Client: A lone phenylalanine stands out among the leucines and small polar residues of this mostly helical site. The target is a STAS domain-containing protein from Streptomyces: MSLDEAVAGCSRHTGRRRLPAAEQPTQAQYEAHGAWVVSARGAYDMNSVEPLADALKDAAEKSPKVVLDASGITFADSTLLSLLILTHQATDFRVAAPTWQVMRLMQLTGVDAFLKVRATVEEAATA

The starting design is a 91-residue minibinder: SEKEIALENLKIAEEILEEMKKTKSEKELERLHDKFSYYRGKVLKYVFKNKDKEIFKELQKVAKEVYAKFYPEDLKTLIKAGKDLYKVLSN

In silico complex, binder last:
């Protein structure tokens, strides 16, 4: 399954409330430590994950090594987790600085055992 | 084969569940849960690489029993996540 299919699956639930515009998650991209870094900030669920999925797809086109800086992710559910798994399958992917909520979700589902997770962007990029 | 390795890891996860049922030590239960999580992760890597829905369902059955018996506060979240992850496998 491609990242495009994951984005489509994430956004097909039309009846869910969107976060207010001031609380919508934001994404930034930059190159650091030999990797393309996507920095994510905010709350991610099925109604808000699509821009992050697009950013990760774009990053994978720019570099074989992609790092998600998860330090700004304040809420996540299994929709984000599905995106992380699909990204891992599509490119050399690392997760940096997950918040306790993101780490807890990864641990509960078991995916932290095979995702490359590190405490900092630099450590994730050089792993 | 990757499938044979995944089935071996699934069997190990099942054996760990049986060991968890026998332990009376909270410290030992935590150790066994960490071990279960490690082997579960190995199976999940195979499952998502190969879209093996049957092995995913078997693994989720084991995980649901672990959480229902030992970590019931997390069971609802586990079940919801499992349904969403299954949708990923069905694509």
């Amino acid at each position: 399954m491609s990242l495009d299919e994951a984005v489509a699956g994430c956004s097909r639930h039309t009846g869910r409330r969107r976060l207010p515009a001031a609380e919508q998650p934001t994404q930034a991209q930059y190159e650091a430590h030999g990797a393309w870094v996507v920095s994510a900030r905010g709350a991610y669920d099925m109604n808000s994950v699509e821009p992050l999925a697009d950013a990760l797809k774009d990053a994978a086109e720019k570099s074989p090594k992609v790092v998600l800086d998860a330090s700004g992710i304040t809420f996540a559910d299994s929709t984000l987790l599905s995106l992380l798994i699909l990204t891992h399958q599509a490119t050399d992917f690392r997760v940096a600085a997950p918040t306790w909520q993101v780490m807890r979700l990864m641990q509960l589902t078991g995916v932290d055992a095979f995702l490359k997770v590190r405490a900092t962007v630099e450590e994730a990029a050089t792993a | 084969s990757e499938k044979e390795i995944a089935l071996e890891n699934l069997k190990i996860a099942e054996e760990i569940l049986e060991e968890m049922k026998k332990t009376k030590s909270e410290k030992e239960l935590e150790r066994l849960h960490d071990k279960f999580s490690y082997y579960r992760g190995k199976v999940l890597k195979y499952v998502f690489k190969n879209k093996d829905k049957e092995i995913f369902k078997e693994l989720q059955k084991v995980a649901k029993e672990v959480y229902a018996k030992f970590y019931p506060e997390d069971l609802k979240t586990l079940i919801k996540a499992g349904k969403d992850l299954y949708k990923v496998l069905s694509n």

Consultant: The binder's helix 2 meets that phenylalanine, target F114, while helices 3 and 4 converge on target L108. Every structure and binding change here comes from computational modelling of the interface, with nothing measured. Mutations are always in the binder, and the parent sequence is the best design so far.

Client: Q60 in helix 3 and S90 in helix 4 have no steady target contact. Would Q60F/S90D be expected to raise or lower binding?

Consultant: Raise it, most likely, so this becomes the parent sequence. Neither new residue engages the target, and binder R40 loses a hydrogen bond to the backbone of target T109, so the contacts don't explain the gain.

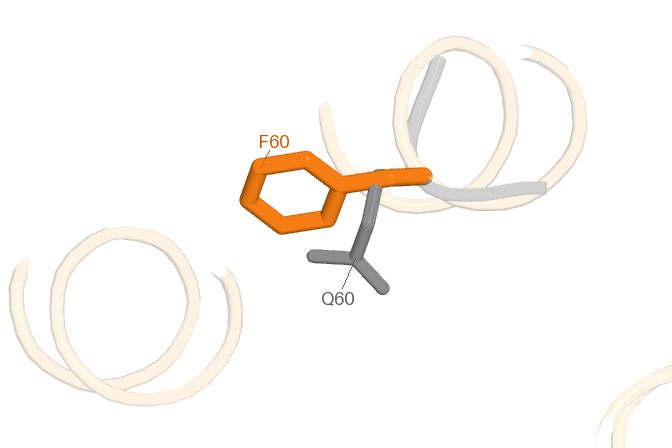
Q60F, with no target residue near enough to draw; close-ups show old side chains in gray, new ones in orange and target residues in blue. Each close-up shows one of several predicted models, with close polar atoms joined by dashes; a bond that most other predictions lack is treated as absent in the text.

Client: In helix 2, R40 hydrogen-bonds to the backbone of target Q107 and L108, and F48 rests against target I85 and F114. Is predicted binding preserved in R40T/F48Y?

Consultant: No, it's reduced. Y48 keeps both packing partners but lacks F48's backbone hydrogen bond to target Q89, while T40 simply touches target G110. Threonine is probably too short to replace arginine's bonds, though either mutation could be responsible.

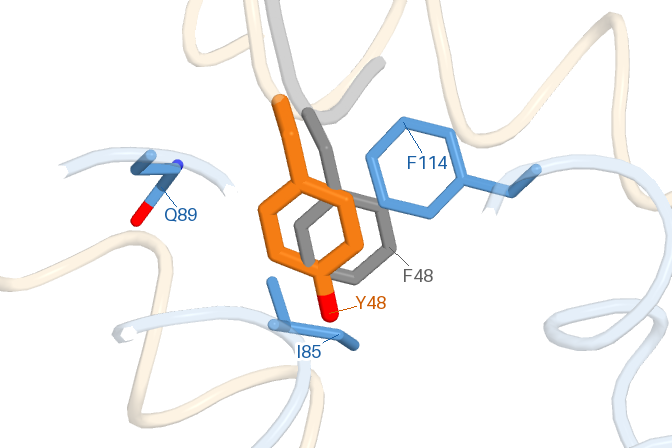
F48Y with target I85, Q89 and F114.

Client: In helix 4, A81 grazes target S78 and T109, and D84 hydrogen-bonds to that serine. Tell me whether A81V/D84E leaves modelled binding better or worse.

Consultant: Far worse. V81 presses against target L105 and T109, and binder positions 80 and 84 both lose their bonds to target S78. Added bulk at either mutated position may displace the helix.

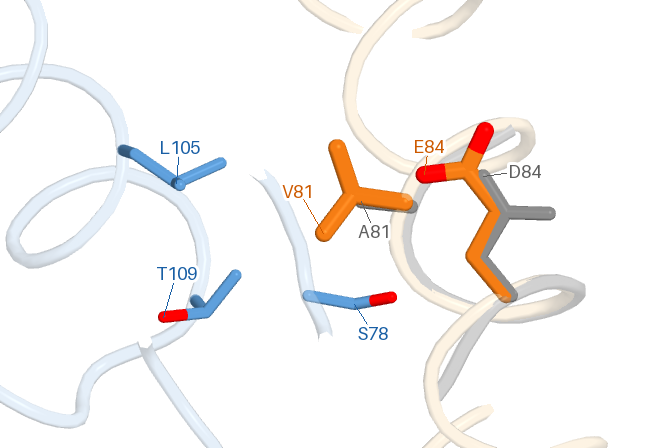
A81V/D84E with target S78, L105 and T109, the old binder overlaid on the new pose.

Client: K45 in helix 2 lies against target F114. Does K45A lose or gain predicted affinity?

Consultant: It loses affinity. Alanine still touches the ring, but probably covers less of it than lysine's long hydrocarbon stem does.

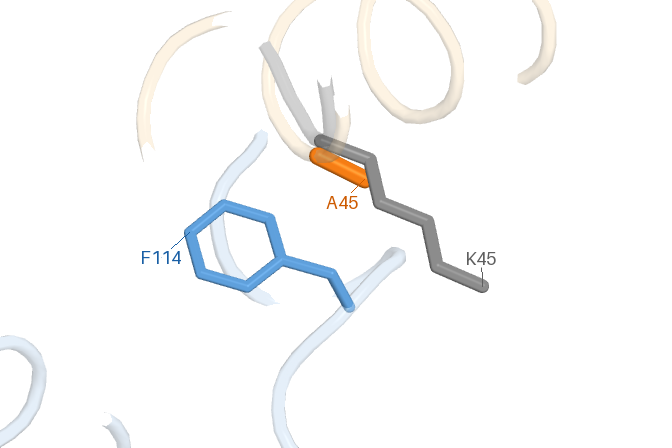
K45A with target F114.

Client: R40 bonds to the target backbone, and its neighbour G41 skims target G110 and A113. Does R40F/G41A tend to improve or spoil binding?

Consultant: It's predicted to spoil it badly. F40 lies against target T109 and G110, while A41 stays in light contact. A phenyl ring cannot donate arginine's hydrogen bonds, which may explain the loss, though alanine's part isn't isolated.

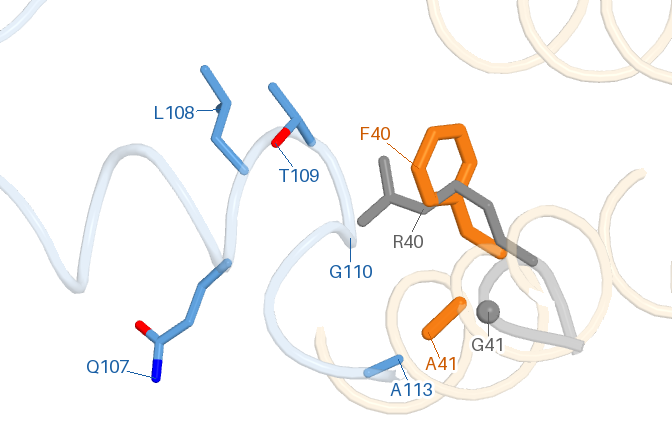
R40F/G41A with target Q107, L108, T109, G110 and A113.

Client: In helix 4, L78 brushes target L108 and K80 hydrogen-bonds to target S78. Should L78E/K80M raise or lower computed binding?

Consultant: Lower it, most likely. M80 loses the bond, and E78 only grazes target L108 and T109. Either the missing bond or a charge beside leucine could be costly.

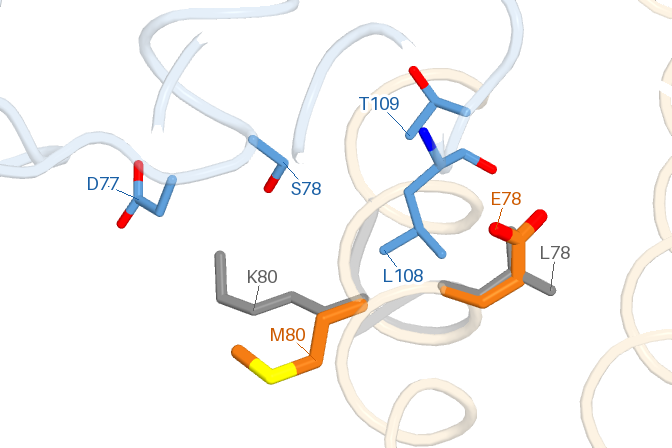
L78E/K80M with target D77, S78, L108 and T109.

Client: I16 in helix 1 has no lasting target contact, while T77 in helix 4 leans on target L108. Is binding preserved in I16T/T77I?

Consultant: Preserved and improved, in the prediction, so both mutations join the parent sequence. T16 stays off the interface, and I77 meets the same leucine. Isoleucine plausibly suits that greasy partner better, although I16T may contribute.

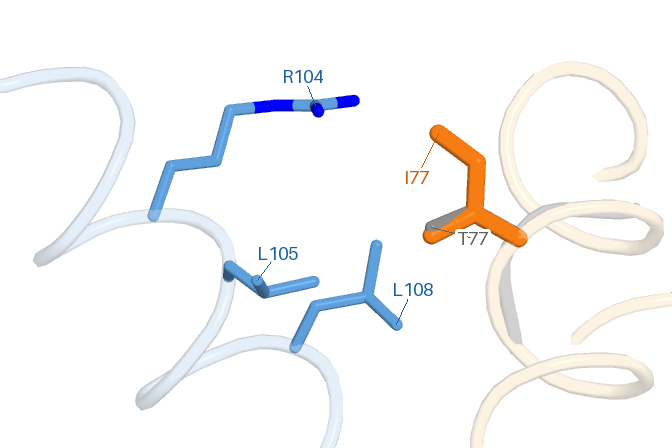
T77I with target R104, L105 and L108.

Client: F48 touches target I85 and F114, with a backbone bond to target Q89. Does F48I leave binding better or worse than the new parent sequence?

Consultant: Worse, as modelled. I48 keeps all three partners and the bond, suggesting that a broad, flat ring fits this patch better than a branched chain.

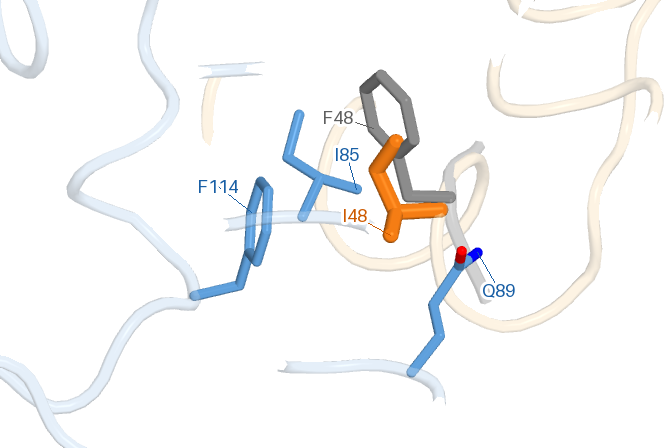
F48I with target I85, Q89 and F114.

Client: G41 lightly contacts target G110 and A113, as A81 does target S78 and T109. Does G41I/A81F lose or gain affinity?

Consultant: It loses a great deal of predicted affinity. No reliable bound arrangement emerges, so there are no new contacts to interpret. Enlarging one or both small residues may keep the helices from seating.

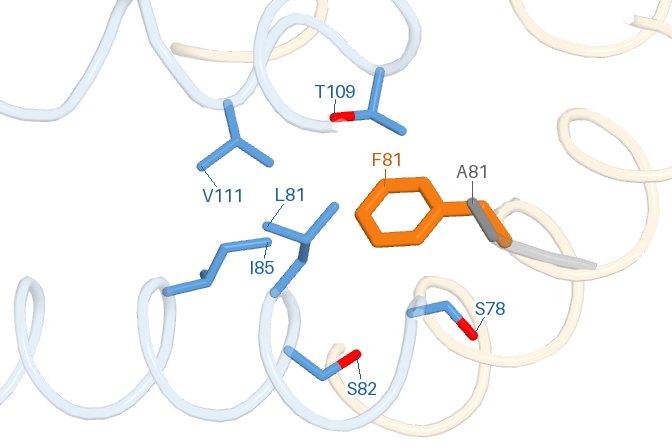
A81F with target S78, L81, S82, I85, T109 and V111.

Client: A81 just reaches the target, and V88, further along helix 4, sits against target S82 and L86. Does A81D/V88L improve or spoil modelled binding?

Consultant: It spoils it severely. D81 presses on target T109, and L88 adds target I85 to its contacts. Confining a charge at position 81 is a plausible cause, but the larger leucine could also hurt.

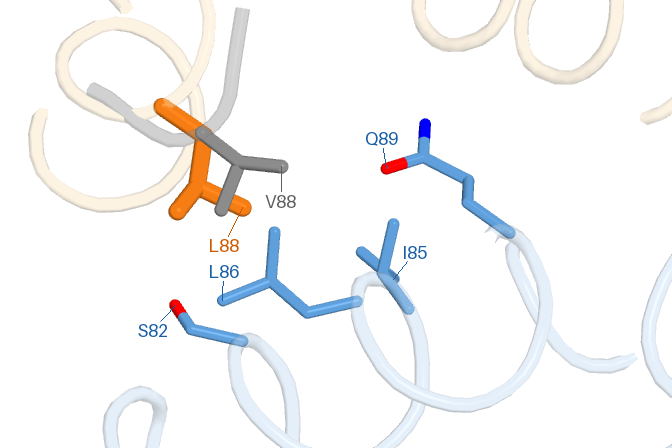
V88L with target S82, I85, L86 and Q89.

Client: F48 covers target I85 and F114, and D84 bonds to target S78. Would F48I/D84Y be expected to raise or lower binding?

Consultant: Lower it, and sharply. I48 keeps its packing but loses the bond to target Q89. Y84 spreads over target S78, T79 and S82, and both bonds to target S78 disappear. Since F48I alone costs less, D84Y probably adds to the damage.

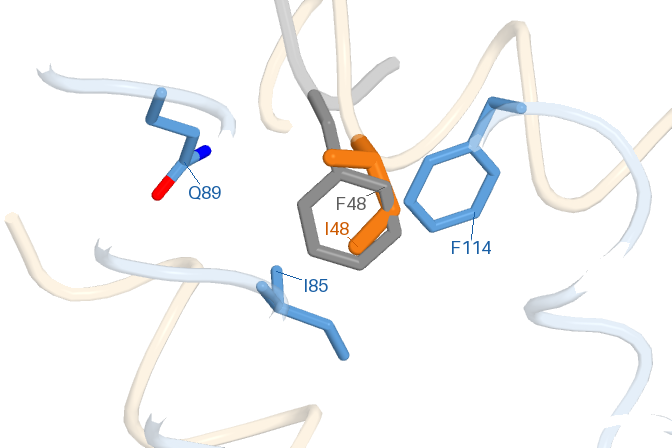
F48I beside target I85, Q89 and F114.

Client: Given alanine's faint contact with target S78 and T109, is binding preserved with A81H alone?

Consultant: No, it's predicted to fall steeply. H81 meets target L105, while binder K80 loses its bond to target S78 and binder F48 leaves target F114. This single mutation suggests that position 81 has little spare room, consistent with every design that enlarges it.

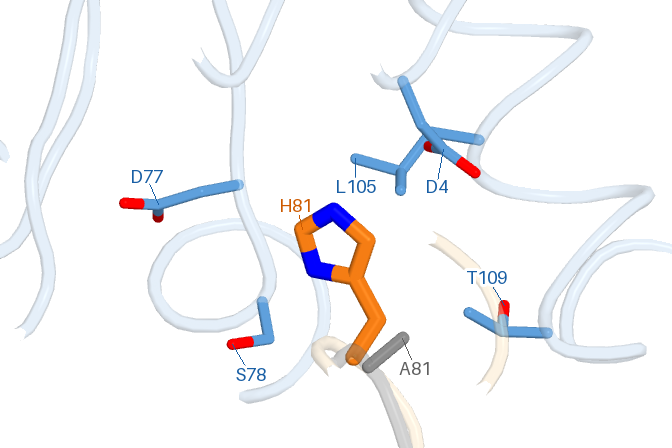
A81H with target D77, S78, L105 and T109, the old binder overlaid on the new pose.

Client: K80 and D84 both hydrogen-bond to target S78. Tell me whether K80Q/D84N leaves predicted binding better or worse.

Consultant: Worse. N84 keeps its bond, but Q80 hardly reaches the serine. The loss may reflect lysine's missing bond or the removal of either charge.

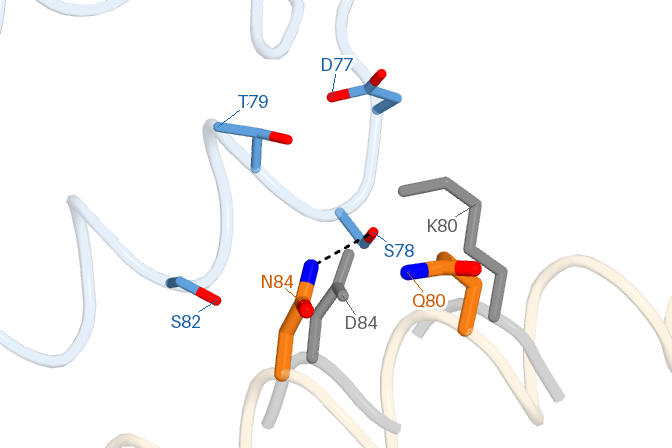
K80Q/D84N with target D77, S78, T79 and S82.

Client: L59 in helix 3 makes no consistent target contact. Does L59V lose or gain affinity?

Consultant: It gains predicted affinity and is carried into the parent sequence. V59 also stays off the target, so the contacts offer no explanation.

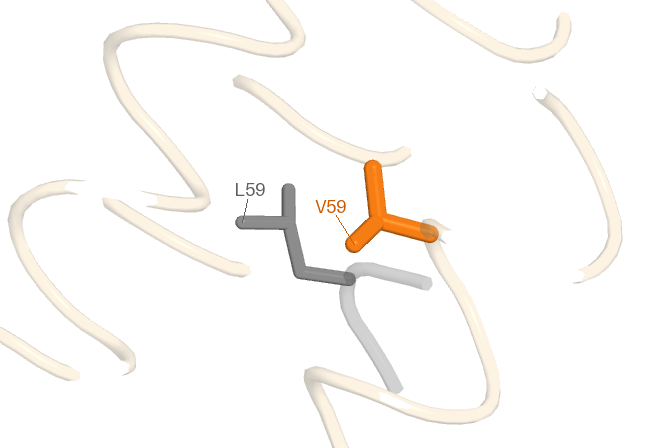
L59V, with no target residue near enough to draw.

Client: K45 rests on target F114, while K76 in helix 4 has no steady target partner. Does K45I/K76H tend to improve or spoil binding?

Consultant: It tends to spoil it, in the model. I45 touches target A113 and F114, and H76 remains uninvolved. Together with K45A, this hints that lysine's reach or charge matters, though K76H may share the blame.

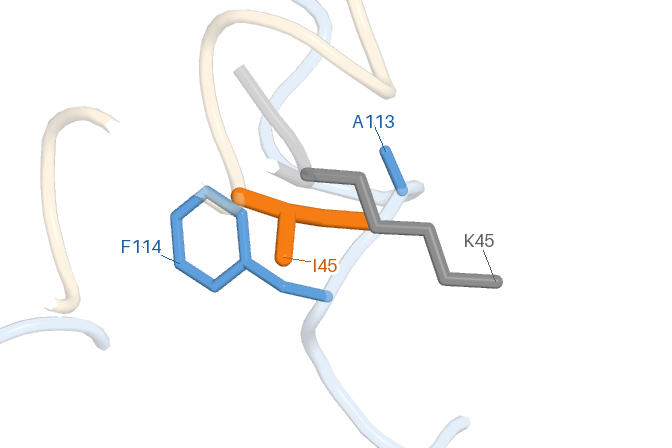
K45I with target A113 and F114.

Client: R40 bonds to the backbone of target Q107 and L108, and Y67 in helix 3 lies against that leucine. Would R40K/Y67Q be expected to raise or lower binding?

Consultant: Neither; it would likely leave binding about unchanged, and the parent sequence stays. K40 keeps the bond to target L108, and Q67 still touches that residue. Another long, positive donor apparently serves at position 40, unless the mutations offset each other.

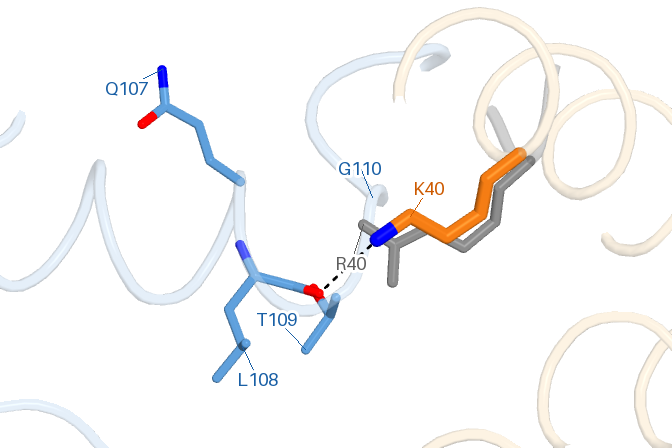
R40K with target Q107, L108, T109 and G110.

Client: Which design comes out best overall?

Consultant: The one carrying I16T/L59V/Q60F/T77I/S90D, predicted to bind far better than the start, with a confidently modelled interface: SEKEIALENLKIAEETLEEMKKTKSEKELERLHDKFSYYRGKVLKYVFKNKDKEIFKEVFKVAKEVYAKFYPEDLKILIKAGKDLYKVLDN

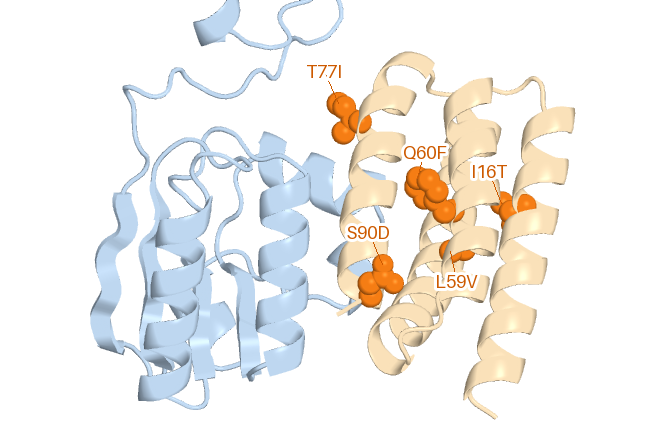
The final complex, with the target pale blue, the binder pale orange and side chains changed from the start as orange spheres.

Client: What does this target want from a binder?

Consultant: On helix 2, the predictions favor a long, positive hydrogen-bond donor at 40 for the target backbone around L108, lysine at 45 against target F114, and phenylalanine at 48 across target I85 and F114. On helix 4, they favor K80 and D84 bonding to target S78, alanine at 81, and possibly a hydrophobic residue at 77 against target L108. The best design also retains binder D74's salt bridge to target R104 and binder V88 against target S82 and L86, though neither is tested alone.

Positions outside the interface, such as 59, can matter too. The predictions argue against bulk or charge at 81, larger residues at 84, and trading hydrogen bonds for extra packing. Glycine is the cautious choice at 41, although its replacements appear only alongside other mutations.